User: How does this nanobody sit on its target, a MORN repeat variant from Candidatus Izimaplasma bacterium HR2?

Target: MKLKGIDLIGEYTIKYFDDYLEILDENNNRIYYENSYDYWTKREYDECNNEIYFENSDKYWFRKEFDKNNNQIYFEDSDRFWIKREFDKNNNEIYYENSRGIIIGNRPKEVKQYTVAELEKLLNQKIEIIAES

Starting nanobody: QVQLQESGGGLVQAGGSLRLSCAASERIFYDYFMGWFRQAPGREREFLAQISRGSKYTYYAESVKDRTTISRDNAKNTVYLEMNNLNADDTGIYFCAAGGEWQPYSADGFDYWGQGTQVTVSS

Structure prediction before any mutation:
Amino acid sequence: MKLKGIDLIGEYTIKYFDDYLEILDENNNRIYYENSYDYWTKREYDECNNEIYFENSDKYWFRKEFDKNNNQIYFEDSDRFWIKREFDKNNNEIYYENSRGIIIGNRPKEVKQYTVAELEKLLNQKIEIIAES
Amino acid sequence: QVQLQESGGGLVQAGGSLRLSCAASERIFYDYFMGWFRQAPGREREFLAQISRGSKYTYYAESVKDRTTISRDNAKNTVYLEMNNLNADDTGIYFCAAGGEWQPYSADGFDYWGQGTQVTVSS
Repeated sequence: MKLKGIDLIGEYTIKYFDDYLEILDENNNRIYYENSYDYWTKREYDECNNEIYFENSDKYWFRKEFDKNNNQIYFEDSDRFWIKREFDKNNNEIYYENSRGIIIGNRPKEVKQYTVAELEKLLNQKIEIIAES
Repeated sequence: QVQLQESGGGLVQAGGSLRLSCAASERIFYDYFMGWFRQAPGREREFLAQISRGSKYTYYAESVKDRTTISRDNAKNTVYLEMNNLNADDTGIYFCAAGGEWQPYSADGFDYWGQGTQVTVSS
């Protein structure tokens, strides 16, 4: 079978329907769709099953990048649009910028680390570290 | 702020035209593709149209594509739906939506929804 939008190597699951087919990877992600009217889509995923690439038969595409916590940190598409994001250690968005000039937030400054003793000396007082509930 | 607000609904005569607007917060307007859906009483929400962030790519439900136009105005952070030659089957609540995941013809890719605006087509 010749597919209009993708060349496959290896083993895949193919599902046939009356008017279209789907192709799934080993993690059951849909990597390809094609119907009988020459429309197709294809998708790629990273090891965490995040969608990192999309393209269709109209030549629309996008790509994404993710950080170690699966936060989307970059988006770009064929419509000349992009988004950049940064997240803190708690997965809160702290910076956003896009190709249309919107900028929200500040990039974090260098974080200095202190022992309790060092911080007590800097503050000139005793402190107690407590857990947040 | 993530808010979508539809306007332009109301009573329309059969054979007339529908012109809806959806105002979006600035970040929503640029971050997401936009779409229009509708829901008739007792029915499921139905996809109508979808437009990409830069307006270059548009998709329409087959049932309405010959009389429907989606467009967006970046200066006003607004997406529009125009539909001509209305009939009684076009009566329903029309919803604006924004999504980060491109899934044409489906509600599943849309994360944010307006409250909807009622359109009633009289005979």

Expert: Its loops lie across strands rich in aromatic residues. In CDR1, Arg27 forms a salt bridge with target Glu93, and Asp31 hydrogen-bonds to target Tyr96. CDR2 makes hydrogen bonds around target Asp79, while its Arg53 rests on target Phe75 and Phe81. In CDR3, Trp102 lies against target Phe54 and Tyr60. Numbering is sequential along each chain, not by an antibody scheme.

All structures and binding outcomes here are computed, not measured.

User: What do S52L, G54Y and S55V do?

Expert: Together they are predicted to be harmless but no help, so the start remains the incumbent, the design each mutant builds on. All three positions give up hydrogen bonds to target Asp79. In exchange, Leu52 meets target Tyr60, and Tyr54 meets target Asp79 and Phe81. The added packing may offset the lost bonds.

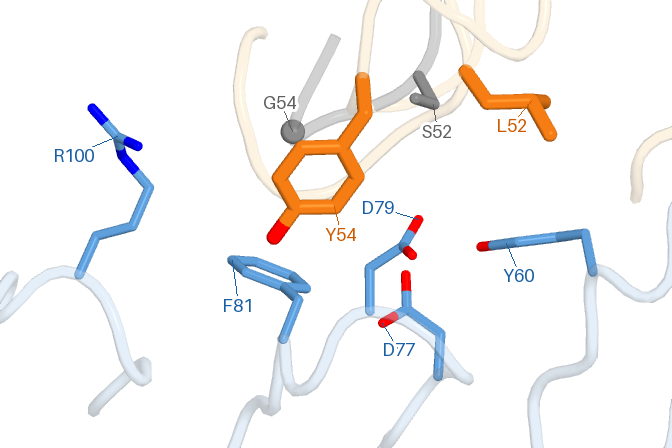
G54Y and S52L near target Tyr60, Asp79 and Phe81, with old side chains gray, new ones orange and target residues blue. Dashes in these pictures mark polar contacts in a single prediction; the text counts only contacts that most of the models share.

User: And D31V, S52Y and G54H?

Expert: Predicted affinity is lower. The mutant cannot be placed reliably, so its contacts are unknown. Valine cannot keep Asp31's side-chain hydrogen bond to target Tyr96, and the new rings might crowd target Asp79.

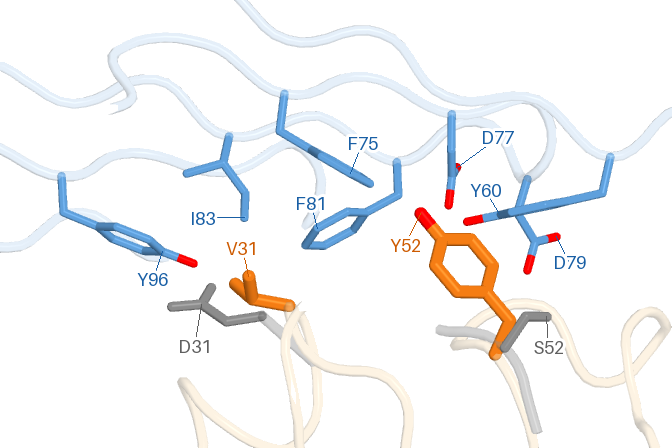
D31V and S52Y overlaid on the earlier pose, near target Tyr60, Asp79 and Tyr96.

User: What about R27Y with Y57M?

Expert: The modelled interaction gets weaker, and the pose is uncertain. Losing Arg27's salt bridge to target Glu93 or Tyr57's hydrogen bond to target Ser78 could contribute.

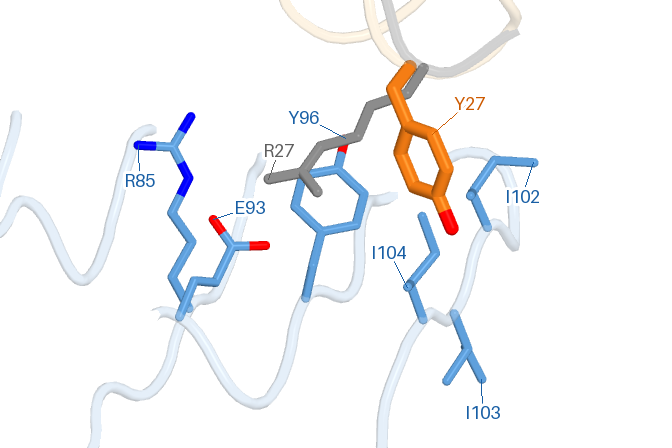
R27Y overlaid on the earlier pose, near target Arg85, Glu93 and Tyr96.

User: How does R27F fare with S52D?

Expert: It is inferior by the score, with no dependable structure. Binder Ser52 hydrogen-bonds to target Asp79, so aspartate there may bring two negative charges together. Phe27 also lacks the charge to pair with target Glu93.

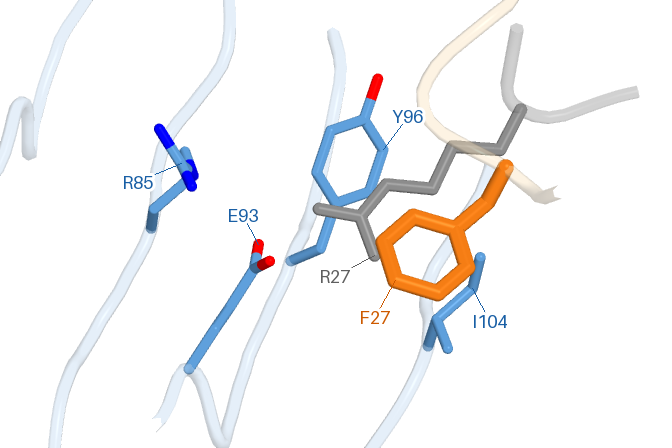
R27F beside target Arg85, Glu93 and Tyr96.

User: What happens with S55G and E101Y?

Expert: The pair is predicted to boost binding and becomes the incumbent. Gly55 keeps the backbone hydrogen bond to target Asp79, which needs no side chain. Tyr101 only grazes target Arg43, but the replacement removes a negative charge near target Glu51. That relief may outweigh the loss of binder Arg53's salt bridge to target Asp77, though neither replacement is tested alone.

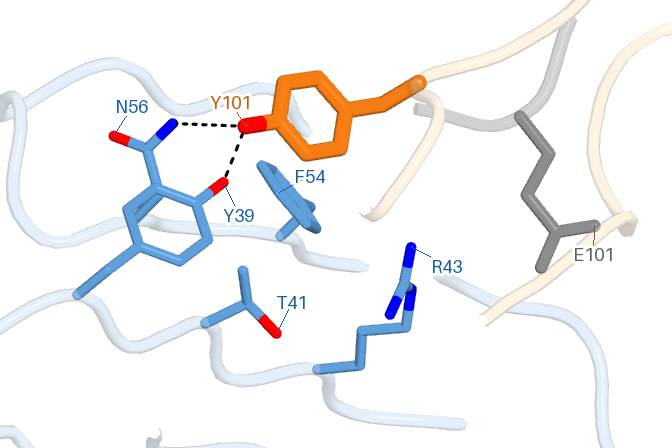
E101Y near target Tyr39, Arg43 and Phe54, with the old binder overlaid on the new pose.

User: What do G54P and Q103R bring?

Expert: They are predicted to be harmful. Binder Gly54 and Gln103 only brush the target, and the mutant's placement is unclear, so contacts explain little. Proline might strain CDR2, and Arg103 might repel target Arg30 and Arg43.

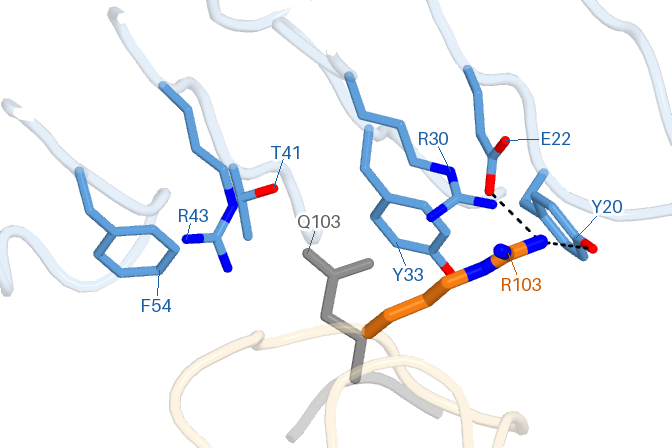
Q103R near target Arg30, Tyr33 and Arg43.

User: And E26Y with D31S?

Expert: This mutant has lower predicted affinity and no settled pose. In the incumbent, Glu26 rests on target Ile102, while Asp31 pairs with target Arg85 and hydrogen-bonds to target Tyr96. Neutral serine cannot form that salt bridge, a plausible cost.

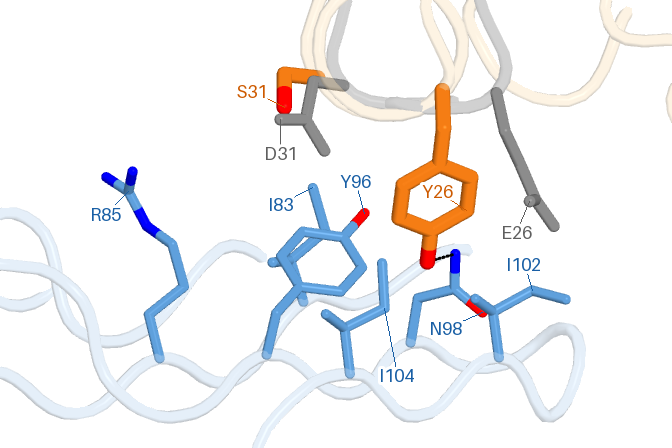
E26Y and D31S near target Arg85, Tyr96 and Ile102.

User: What about G54A, Y59N and Y105M?

Expert: The modelled interaction gets far weaker, leaving no trustworthy pose. Binder Tyr59's hydrogen bond to target Asn56 may be lost, along with Tyr105's light touch on target Tyr33 and Asn35, but these modest contacts hardly explain so large a drop.

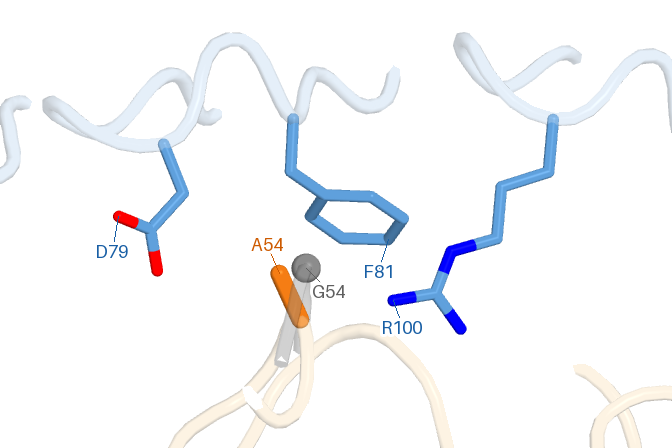
G54A beside target Asp79, Phe81 and Arg100.

User: How do F33A, G54M and Y101D compare?

Expert: Predicted affinity is far higher, making this the incumbent. Where glycine offers almost nothing, Met54 lays a flexible, nonpolar chain against target Asp79, Phe81 and Arg100. Asp101 gains a salt bridge to target Arg30 and a backbone hydrogen bond to target Arg43. Ala33 loses the ring contact with target Tyr60, so the gain probably comes from one or both of the others.

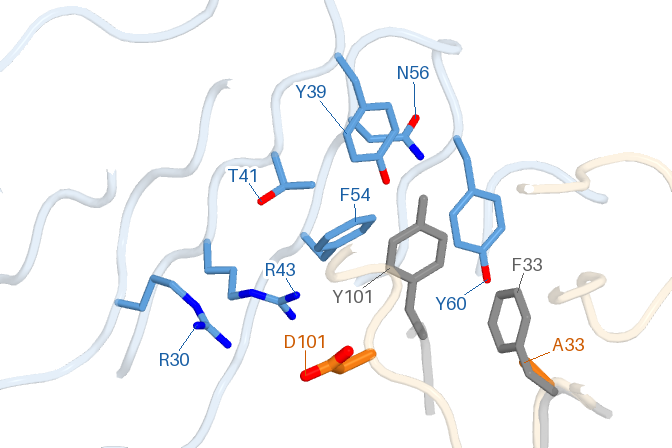
Y101D and F33A near target Arg30, Arg43 and Tyr60.

User: What does R27Y do alongside Y59F?

Expert: Predicted affinity is about unchanged, and the incumbent stays. Phe59 lies against target Tyr39 as tyrosine does, suggesting the hydroxyl is dispensable here. Tyr27 makes no lasting contact. Arg27 attracts target Glu93 but also sits near positive target Arg85, so removing it may cost little overall.

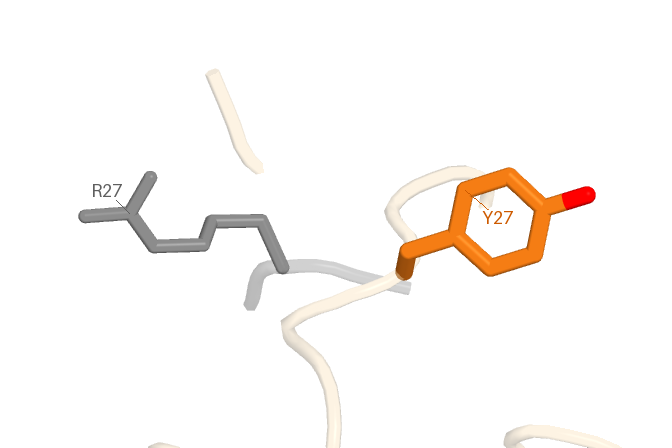
R27Y, with the old binder overlaid on the new pose and no target residue close enough to draw.

User: And Q103Y with P104L?

Expert: The pair is predicted to diminish binding sharply. In this incumbent, Gln103 hydrogen-bonds to target Thr41 and Arg43, and both it and Pro104 touch target Tyr33. Those contacts vanish, leaving Tyr103 against target Arg30 and Leu104 against target Tyr39. The amide's bonds and proline's rigidity may help seat CDR3.

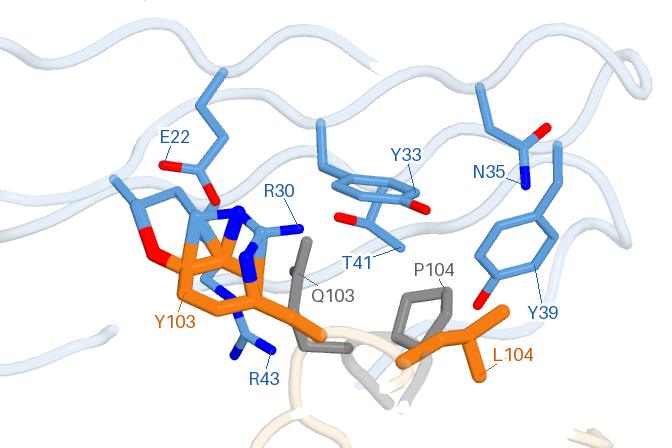
Q103Y and P104L near target Arg30, Tyr33, Tyr39 and Arg43.

User: What comes of D31L, Y57Q and Y59D?

Expert: The mutant is far inferior by the score, and its position is unresolved. Leucine cannot pair with target Arg85, and the binder rings that meet target Tyr60 and Tyr39 are gone. Any of these losses could matter.

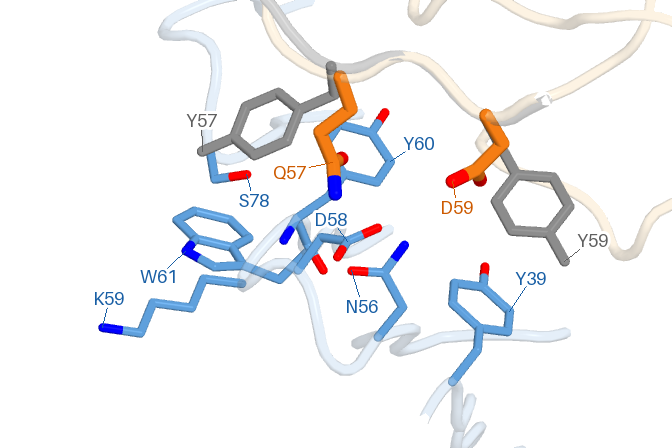
Y57Q and Y59D overlaid on the earlier pose, near target Tyr39, Asp58 and Tyr60.

User: How about R27I and P104I?

Expert: Predicted affinity is much lower. Ile27 loses arginine's contacts, while Ile104 keeps target Tyr39 but loses target Tyr33. Since this incumbent tolerates tyrosine at 27, suspicion falls more on replacing Pro104.

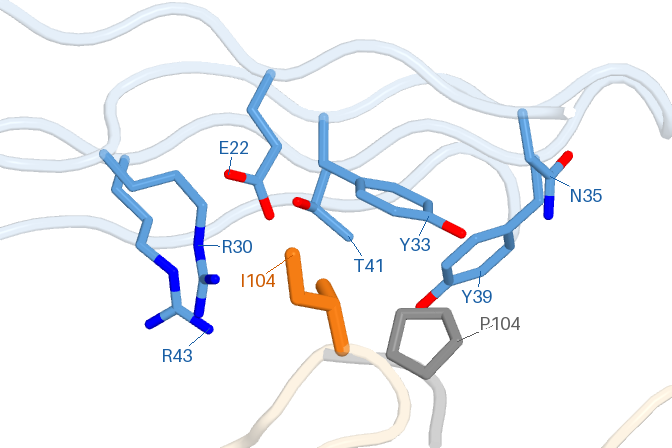
P104I near target Tyr33, Asn35 and Tyr39.

User: What do Y30I, R53A and Y57K do?

Expert: They are predicted to be very harmful, and no reliable pose emerges. In the incumbent, Tyr30 lies on target Arg100 and Ile102, Arg53 on target Phe75 and Phe81, and Tyr57 on target Tyr60. Removing two rings and a long side chain probably strips away much of that packing.

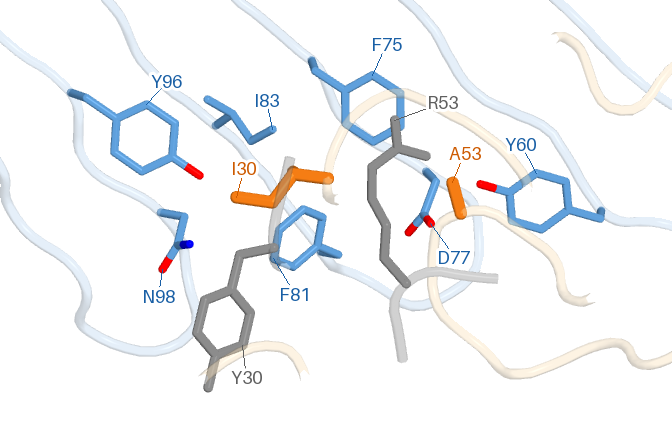
Y30I and R53A near target Phe75, Phe81 and Tyr96.

User: And A33F with R53H?

Expert: The modelled interaction gets stronger, and this mutant becomes the incumbent. Restored Phe33 reaches target Tyr60, Phe62 and Phe75, where alanine makes no stable contact. His53 keeps arginine's contacts with target Phe75 and Phe81, and binder Tyr105 gains a hydrogen bond to target Arg30. Rings seem to suit this aromatic patch, though the credit cannot be divided.

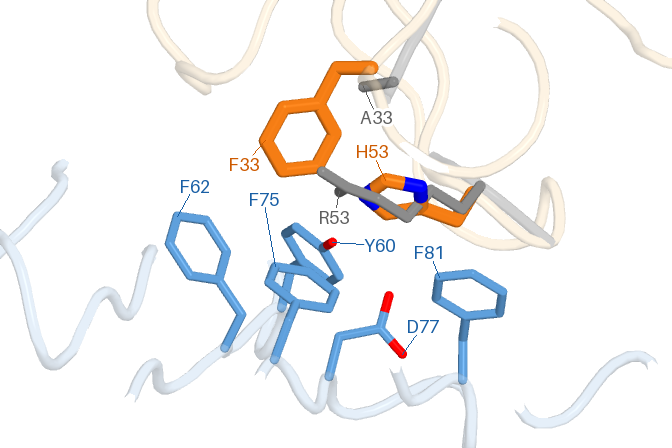
R53H and A33F near target Tyr60, Phe62, Phe75 and Phe81.

User: What happens with M54S and Q103P?

Expert: They are predicted to diminish binding greatly. Ser54 hydrogen-bonds to target Asp79 but lacks methionine's reach to target Phe81 and Arg100. Pro103 only skims the target, as Gln103 now does, yet binder Tyr105 loses its bond to target Arg30. A new salt bridge from binder Lys56 to target Asp79 apparently cannot compensate.

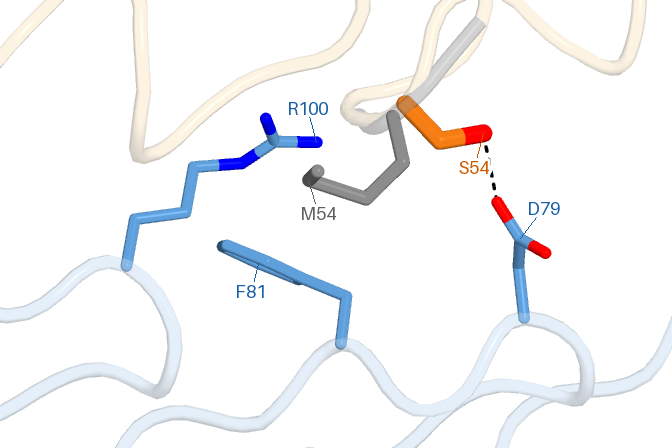
M54S beside target Asp79, Phe81 and Arg100.

User: What about D31Y and M54I?

Expert: By the score, the pair is far inferior. Tyr31 hydrogen-bonds to target Glu93 but forfeits aspartate's salt bridge to target Arg85 and hydrogen bond to target Tyr96. Binder Tyr105 again loses its bond. Ile54 keeps methionine's partners, which points toward position 31, although isoleucine's branching could also matter.

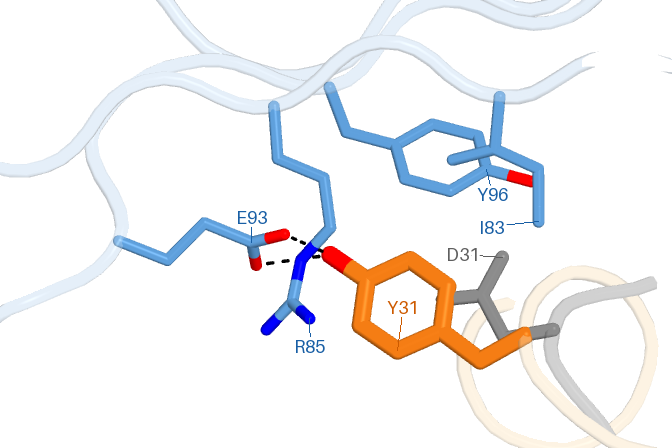
D31Y near target Arg85, Glu93 and Tyr96.

User: Which design is best overall?

Expert: The incumbent carrying R53H, G54M, S55G and E101D, whose predicted affinity is far higher than the start's and whose interface is modelled confidently.

Its sequence: QVQLQESGGGLVQAGGSLRLSCAASERIFYDYFMGWFRQAPGREREFLAQISHMGKYTYYAESVKDRTTISRDNAKNTVYLEMNNLNADDTGIYFCAAGGDWQPYSADGFDYWGQGTQVTVSS

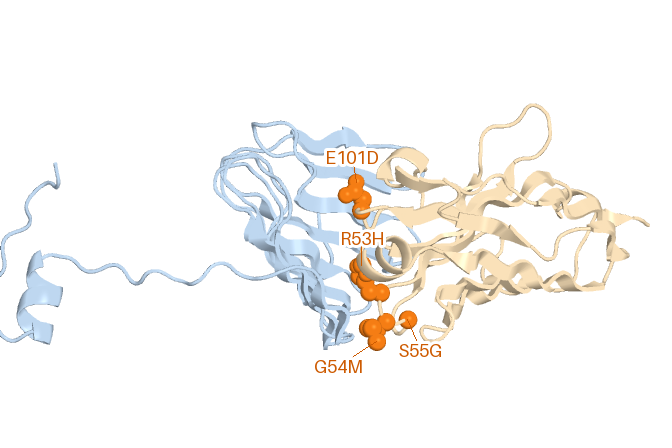
The final complex, with the target pale blue, the binder pale orange and side chains that differ from the start as orange spheres.

User: What does this target want from a binder?

Expert: The predictions favor covering its aromatic face with rings and nonpolar chains, though each position's role is inferred from combined replacements. On the binder, that means Tyr30, Phe33, His53, Tyr57, Trp102 and either tyrosine or phenylalanine at 59, with Met54 reaching target Phe81.

They also favor specific polar partners: Asp31 for target Arg85 and Tyr96, and Tyr105 for target Arg30. Binder Asp101 is less certain, since in the final model it sits near target Glu51 without its earlier salt bridge. Binder Arg27 looks replaceable in at least one setting.

The predictions argue against removing the binder's charge at 31, shortening Met54, stripping the rings at 30, 57 or 59, or disturbing Gln103 and Pro104.